# A nanobody against a cupin domain, substitution by substitution

The target is a cupin type-1 domain-containing protein from Pseudomonadota.

Target sequence: MTKSVAITINEEFSRVKFLKNRTPETNDEETKDAFALLSEYRDGGIYVAHYSGFSEWERHLNGDEFVQILGGETMLILLEGNQEKRNNLSSGQMLVIPKGVWHRFESANGVKVMTITPQPTEHSTERPIGT

Starting nanobody, numbered sequentially along the chain: QVQLQESGGGLVQPGGSLRLSCAASGRTDNILYSSWFRQAPGKEREFVATAVWSSGRTFYADSVQGRFTVSRDNAKNTVYLQMNSLKPEDTAVYYCAIVLNSPGSRPKSYWGQGTQVTVSS

Modelled complex:
Amino acid sequence: MTKSVAITINEEFSRVKFLKNRTPETNDEETKDAFALLSEYRDGGIYVAHYSGFSEWERHLNGDEFVQILGGETMLILLEGNQEKRNNLSSGQMLVIPKGVWHRFESANGVKVMTITPQPTEHSTERPIGT
Amino acid sequence: QVQLQESGGGLVQPGGSLRLSCAASGRTDNILYSSWFRQAPGKEREFVATAVWSSGRTFYADSVQGRFTVSRDNAKNTVYLQMNSLKPEDTAVYYCAIVLNSPGSRPKSYWGQGTQVTVSS
């Protein structure tokens, strides 16, 4: 029987490596230790990450994604058709990404982020064409 | 690292049944979730079903609830979608997806190339 225990998020970040200069082409070995799955949650997970640079494009067809910034700053870019909605987020701010919306993080100086992410994720290194 | 192969699609009459298979090969230890999605012509890809590997819990889209069943065979690394009481609106390309947990790295999602299901008289 699995026991529920409290997770101290700041302690989890002490074990999370700061990945500098991430790009959409950064591979799994390069991202090693920069991400942590804190817990499974429904059909997805609760994740934390610490990096600078920018992620690939992603979307989650199975539900909305909760995003909370726990440190630093990031631009969170949502695609509405062919137009970008740009959200500058800093520590203490959150945003819910709607189901099916392509998005990307861009952080010049680094961000500590927590997400509640329904899975699976669609990934794209290139900007997706309006579907 | 991981390759997915769907099979079992085809042409079937309304009210019929099909069983889709998704065989995973490569590094398939630590699978967290297995999912089915579909995409009809001119429409966006939509969720169909998910199985959580740790608990066996399943989730279904409202449109298929009670008609479709997702299951798995751990020994064969294969995920199944049993589709019963098929309707013309179930016509689509069906995609399998899996999510792996690589400790310390971001979770990686893998997608198959799809199998066509056509429900028509």

All structures and binding effects here are computed predictions, and however plausible, none has been measured.

## CDR3, CDR2 and the target's acidic side chains

What happens with K108R, in the binder's CDR3, where lysine only grazes target D28? Predicted affinity is essentially unchanged, so the starting design remains the parent. The arginine forms a salt bridge with target E56, but a new ion pair need not bring a net benefit.

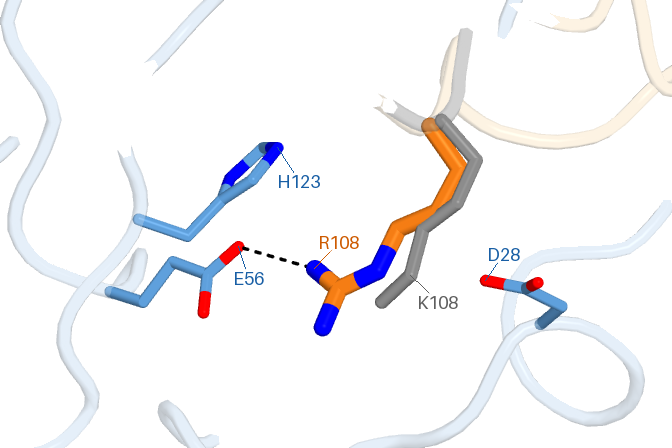
K108R beside target D28, E56 and H123, with the old side chain gray, the new one orange and target residues blue. Only one of the repeated predictions is pictured each time, with dashes for its possible hydrogen bonds; the discussion ignores those that don't recur across predictions.

How about V52K in CDR2, where valine makes only glancing contact with target E40, R42 and D43? This is expected to help, and the design becomes the parent. Lysine packs against E40 and R42 and hydrogen-bonds to the R42 backbone. Its length and positive charge probably suit this acidic loop.

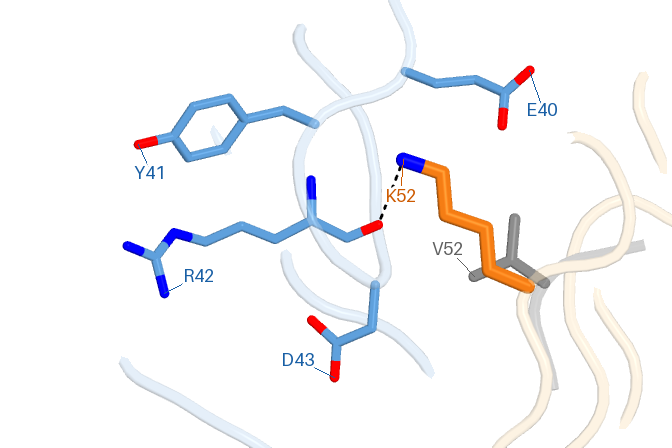
V52K beside target E40, Y41, R42 and D43.

Binder R106 lies on target F35 and forms salt bridges with D28, E56 and E58, but sits near the like-charged R22. What does R106Y do? The modelled interaction gets weaker. Tyrosine hydrogen-bonds to R22 and E56 and packs on T31 and F35, yet losing the salt bridges apparently outweighs relieving the repulsion.

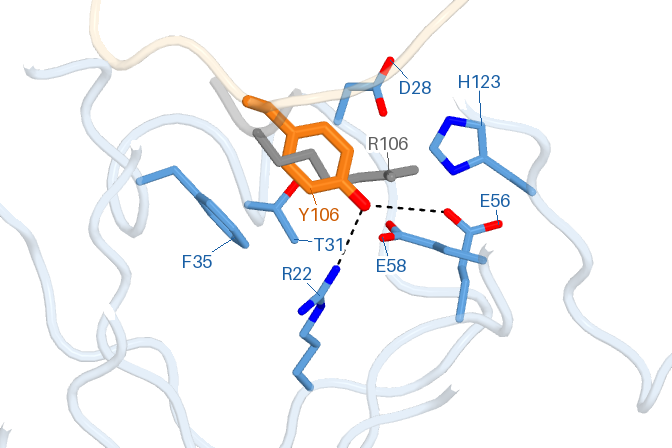
R106Y among target R22, D28, T31, F35, E56 and E58.

Binder S109 rests on target P120 and T121 and hydrogen-bonds with Q119, T121 and H123. How much does the added methyl of S109T matter? It brings a large predicted loss. Threonine keeps the bonds to Q119 and T121 but loses the H123 bond and the T121 packing, and several polar contacts elsewhere disappear. A branched side chain may fit badly here.

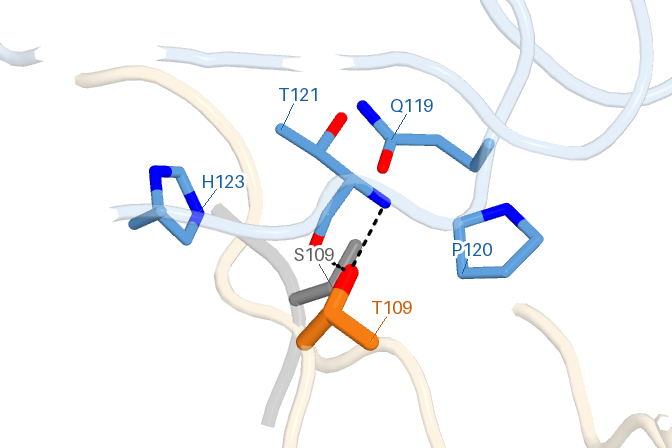
S109T against target Q119, P120, T121 and H123.

What of N101R/S105R, where the asparagine brushes target L37 and the serine brushes K32 and F35? The pair makes a poorer predicted binder. R101 forms a salt bridge with target E40, while R105 finds no firm partner and binder K52 stops packing on E40. The two positive side chains might compete for that glutamate, though neither substitution is tested alone.

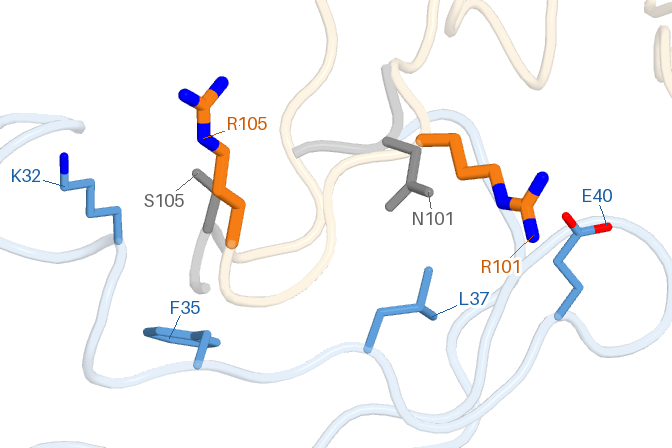
N101R/S105R near target K32, F35, L37 and E40.

## The CDR loops along target residues 28–47 and 119–123

Binder Y33 engages target E40, D43, G44 and Q119, and G104 skims residues 31–35. P107 packs on target F35 and Y47, while S109 holds the 119–123 stretch. What follows from Y33V/G104S/P107G/S109D? Predicted affinity is much lower, and the pose shifts. S104 gains packing on target T31 and K32, but V33 and G107 hardly reach the target and D109 loses the serine's hydrogen bonds. Binder R106 also gives up salt bridges. These losses probably add together.

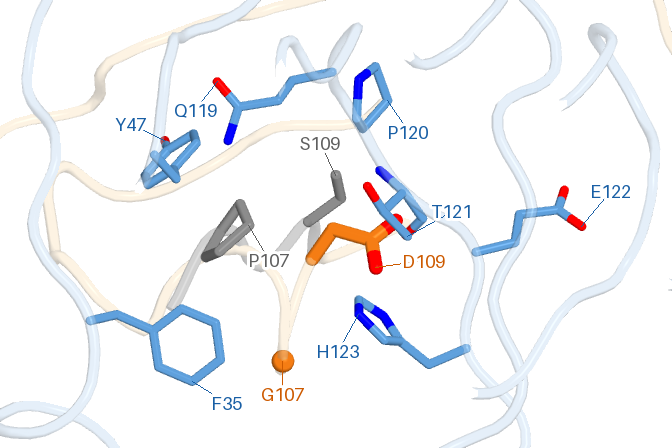
S109D and P107G with target F35, Y47 and residues 119–123.

Binder G104 and S105 only skim the target around K32 and F35, so what does G104R/S105R do? It yields a predicted gain and becomes the parent. R104 pairs with target D33 through both backbone and salt bridge, and hydrogen-bonds to the R15 backbone. R105 now reaches target E29, despite the nearby K32, and binder P103 settles against L37. Both arginines find acidic partners, which may explain the contrast with N101R/S105R.

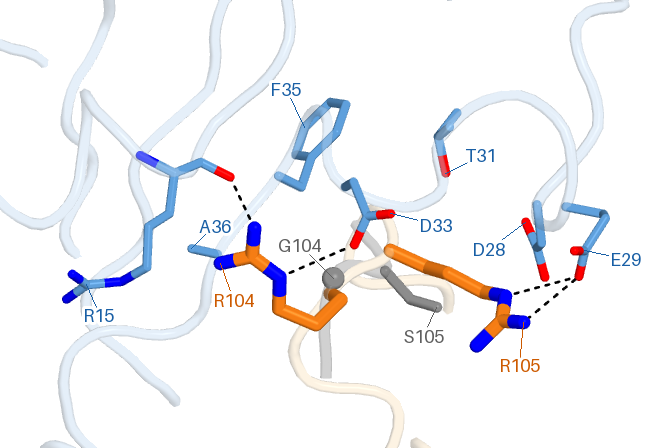
G104R/S105R near target R15, D28, E29, T31, D33 and F35.

What if S109A removes the binder's hydroxyl from the hydrogen-bond network with target Q119, T121 and H123? This is expected to hurt. Alanine still packs on P120 and T121, but the hydrogen bonds vanish. Together with the larger setback from threonine, this suggests the site needs both a hydroxyl and a small, unbranched shape.

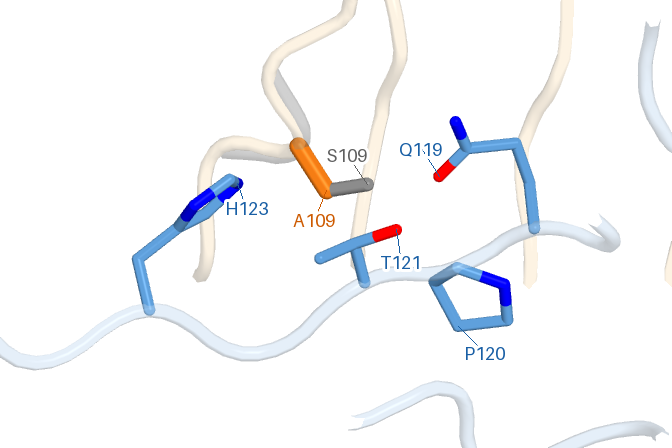
S109A against target Q119, P120, T121 and H123.

Binder R27 and Y110 make polar contacts with target D28, Y33 hydrogen-bonds to E40 and G44, and V99 packs on Q119. How does R27N/Y33F/V99M/Y110I fare? The modelled interaction gets much weaker. M99 adds packing on target Y47, but N27 and I110 let go of D28, and F33 keeps only packing on D43 and G44. The combined loss of polar contacts is a plausible cause, with no single culprit established.

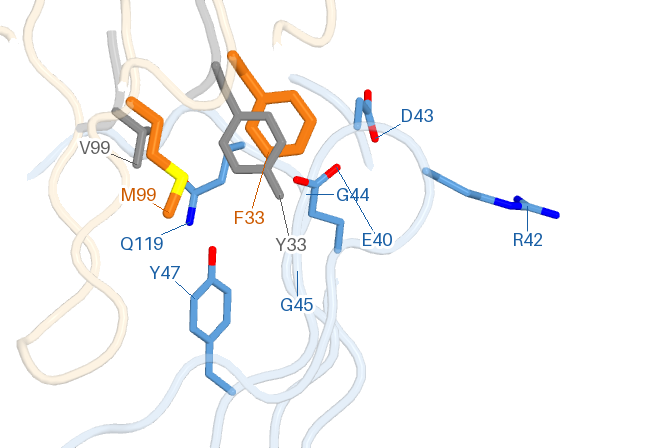
Y33F and V99M near target E40, D43, G44, Y47 and Q119.

And L32V/P103S, where the binder's leucine lightly touches target L37 and E40, and its proline packs and shares a backbone hydrogen bond with L37? The result is a predicted loss. V32 has no steady contact, while S103 preserves the proline's contacts. The contacts explain little here, although a more flexible CDR3 could contribute.

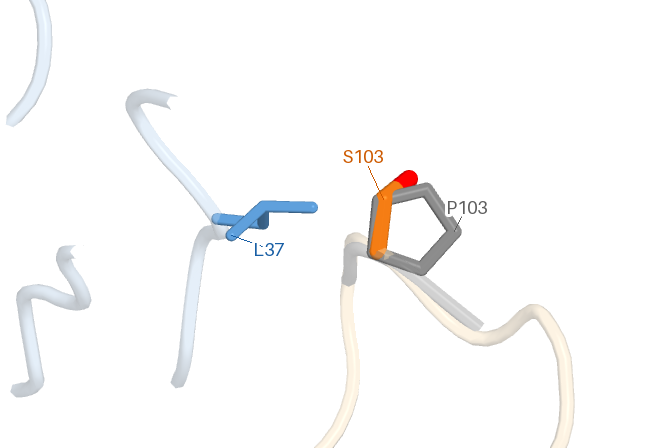
P103S beside target L37.

## CDR1, CDR2 and CDR3 around target E40

Binder K52 packs on target E40 and R42 and bonds to the R42 backbone. What does a ring do here, in K52Y? This design is a far poorer predicted binder. Tyrosine packs only on D43, and the backbone bond is gone. As with valine, the lack of a flexible, positively charged side chain probably matters.

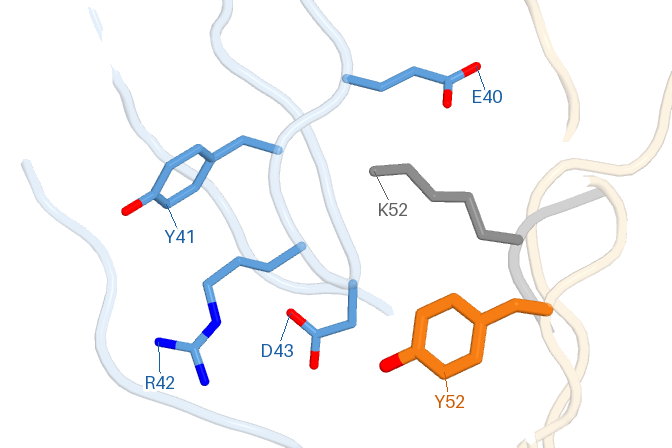
K52Y beside target E40, Y41, R42 and D43.

Binder Y33 and S54 both hydrogen-bond to target E40, with Y33 also covering D43 and G44. V99 packs on target Q119, and N101 has no steady partner. What comes of Y33A/S54R/V99S/N101R? Predicted affinity is higher, and this design becomes the parent. A33 leaves the interface, R54 scarcely reaches E40, and S99 stays on Q119. R101 packs on target L37 and forms a salt bridge with E40, while binder L32 now packs on E40, G44 and Q119. Removing the tyrosine may make room for L32 and R101, but the credit belongs to the whole set.

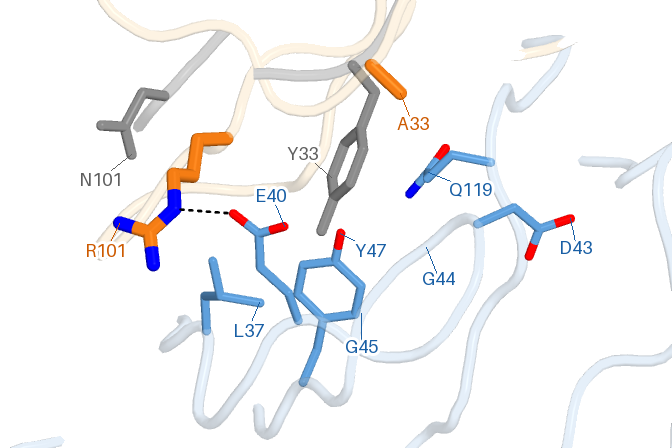
Y33A and N101R near target L37, E40, D43, G44 and Q119.

Binder L32 now lies on target E40, G44 and Q119, and R105 pairs with E29 beside K32. What is the effect of L32D/R105E? The modelled interaction weakens. D32 loses the leucine's packing and places a negative charge beside E40, while E105 still packs on K32 but loses the E29 salt bridge. Both acids seem poorly matched to their acidic neighbors.

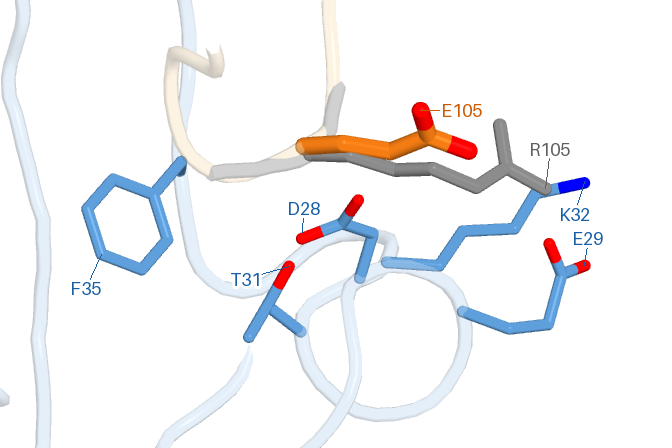
R105E near target D28, E29, T31, K32 and F35.

## The loop contacts at target F35, D43 and Y47

Binder R54 and S102 graze target E40 and L37 respectively, F59 packs on R42 and D43, and R106 bridges to D28 and E56. Where does R54Y/F59D/S102E/R106W lead? It is expected to hurt. W106 packs broadly on target T31, F35, Y47 and E58 but makes no salt bridges, and Y54 finds no steady contact. D59 faces target D43 and E102 faces D28, so repulsion and lost ion pairs probably outweigh the added packing.

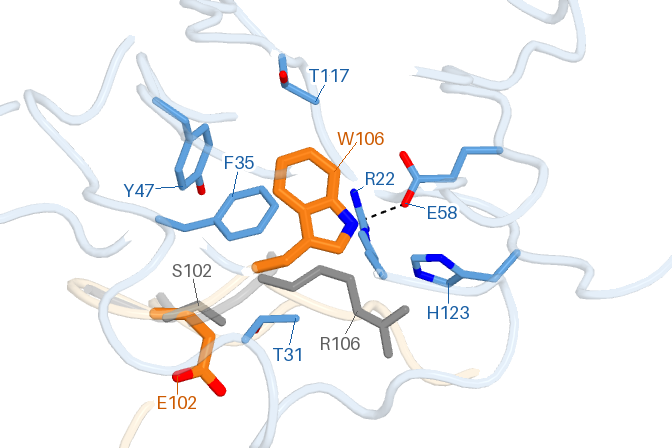
R106W and S102E near target R22, T31, F35, Y47 and E58.

What about S99Y/P107A, where the binder's serine touches target Q119 and its proline sits on F35 and Y47? The predicted loss is large, and no reliable binding pose emerges. There are therefore no new contacts to interpret. Crowding at 99 or loss of the proline's shape at 107 is a possible cause.

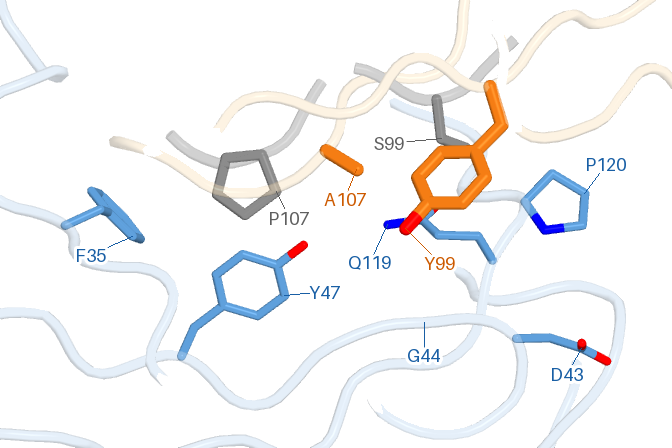
S99Y/P107A with target F35, D43, G44, Y47, Q119 and P120.

Binder L32, K52 and F59 together cover target E40, R42, D43 and G44, while R104 holds D33 and R15. How does L32R/K52N/F59V/R104S compare with the parent? Predicted affinity is far lower. R32 forms a salt bridge with E40, and N52 hydrogen-bonds to R42 and D43, but V59 loses contact and S104 merely brushes target L37. The new polar contacts apparently cannot replace the lost packing and the hold on D33.

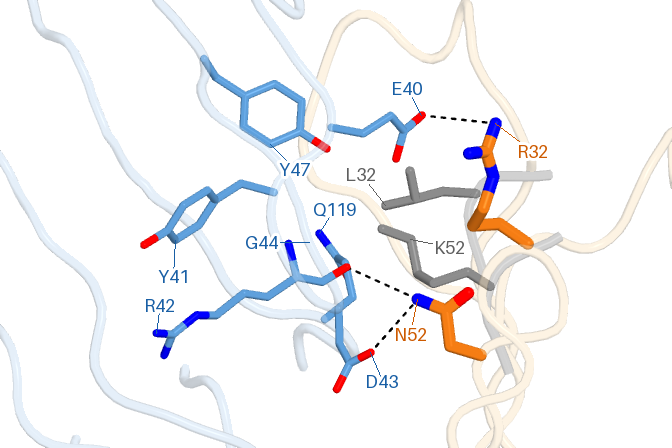
L32R and K52N near target E40, R42, D43, G44 and Q119.

Binder K52 forms a salt bridge with target E40, and R105 with E29. What happens under K52V/R105G? The design is a poorer predicted binder. V52 retains only packing on D43. G105 makes backbone hydrogen bonds with target K32 and F35, but binder R104 loses its backbone bond to D33. Giving up both salt bridges is a likely reason, consistent with the earlier comparison of valine and lysine.

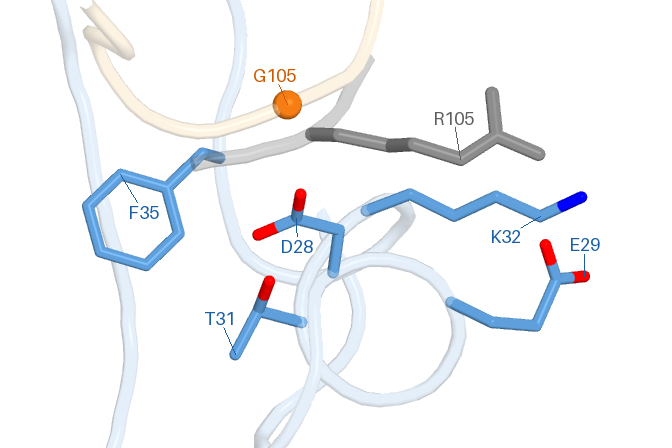
R105G near target D28, E29, T31, K32 and F35.

## What the target wants from a binder

The best design combines V52K, G104R/S105R and Y33A/S54R/V99S/N101R. It is a far better predicted binder than the starting nanobody, and its interface is modelled with confidence.

Best sequence: QVQLQESGGGLVQPGGSLRLSCAASGRTDNILASSWFRQAPGKEREFVATAKWRSGRTFYADSVQGRFTVSRDNAKNTVYLQMNSLKPEDTAVYYCAISLRSPRRRPKSYWGQGTQVTVSS

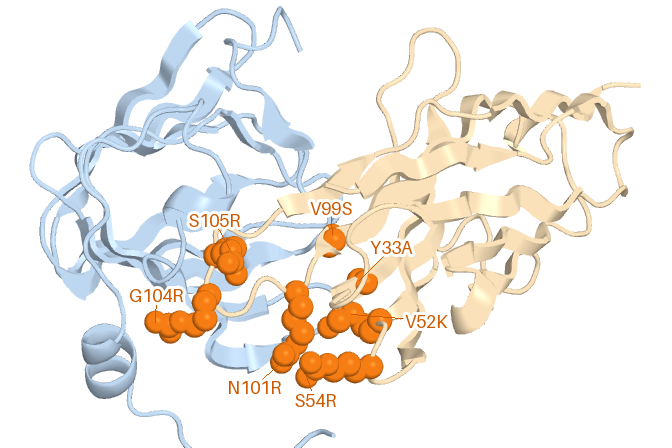
The final complex, with the target pale blue, the binder pale orange and side chains that differ from the start as orange spheres.

The predictions favor long, positively charged side chains that reach specific target acids: binder K52 and R101 at E40, R104 at D33, R105 at E29, and R106 at D28 and E56. Single substitutions support K52 and R106, whereas the others are supported only in combinations. Positive charge alone is not enough, as K108R and N101R/S105R show.

They also favor serine at binder 109, small and able to hydrogen-bond along target Q119 to H123. Nonpolar packing completes the modelled interface, with binder L32 near target G44, F59 on R42 and D43, P107 on F35 and Y47, and framework F37 and W111 around P120. Small residues at binder 33 and 99 work as part of the set that includes R101.

The predictions argue against acids that face the target's acids, aromatic rings in place of K52 or R106, and even modest changes to S109. Both designs that replace P107 fare very poorly, though each carries other substitutions too.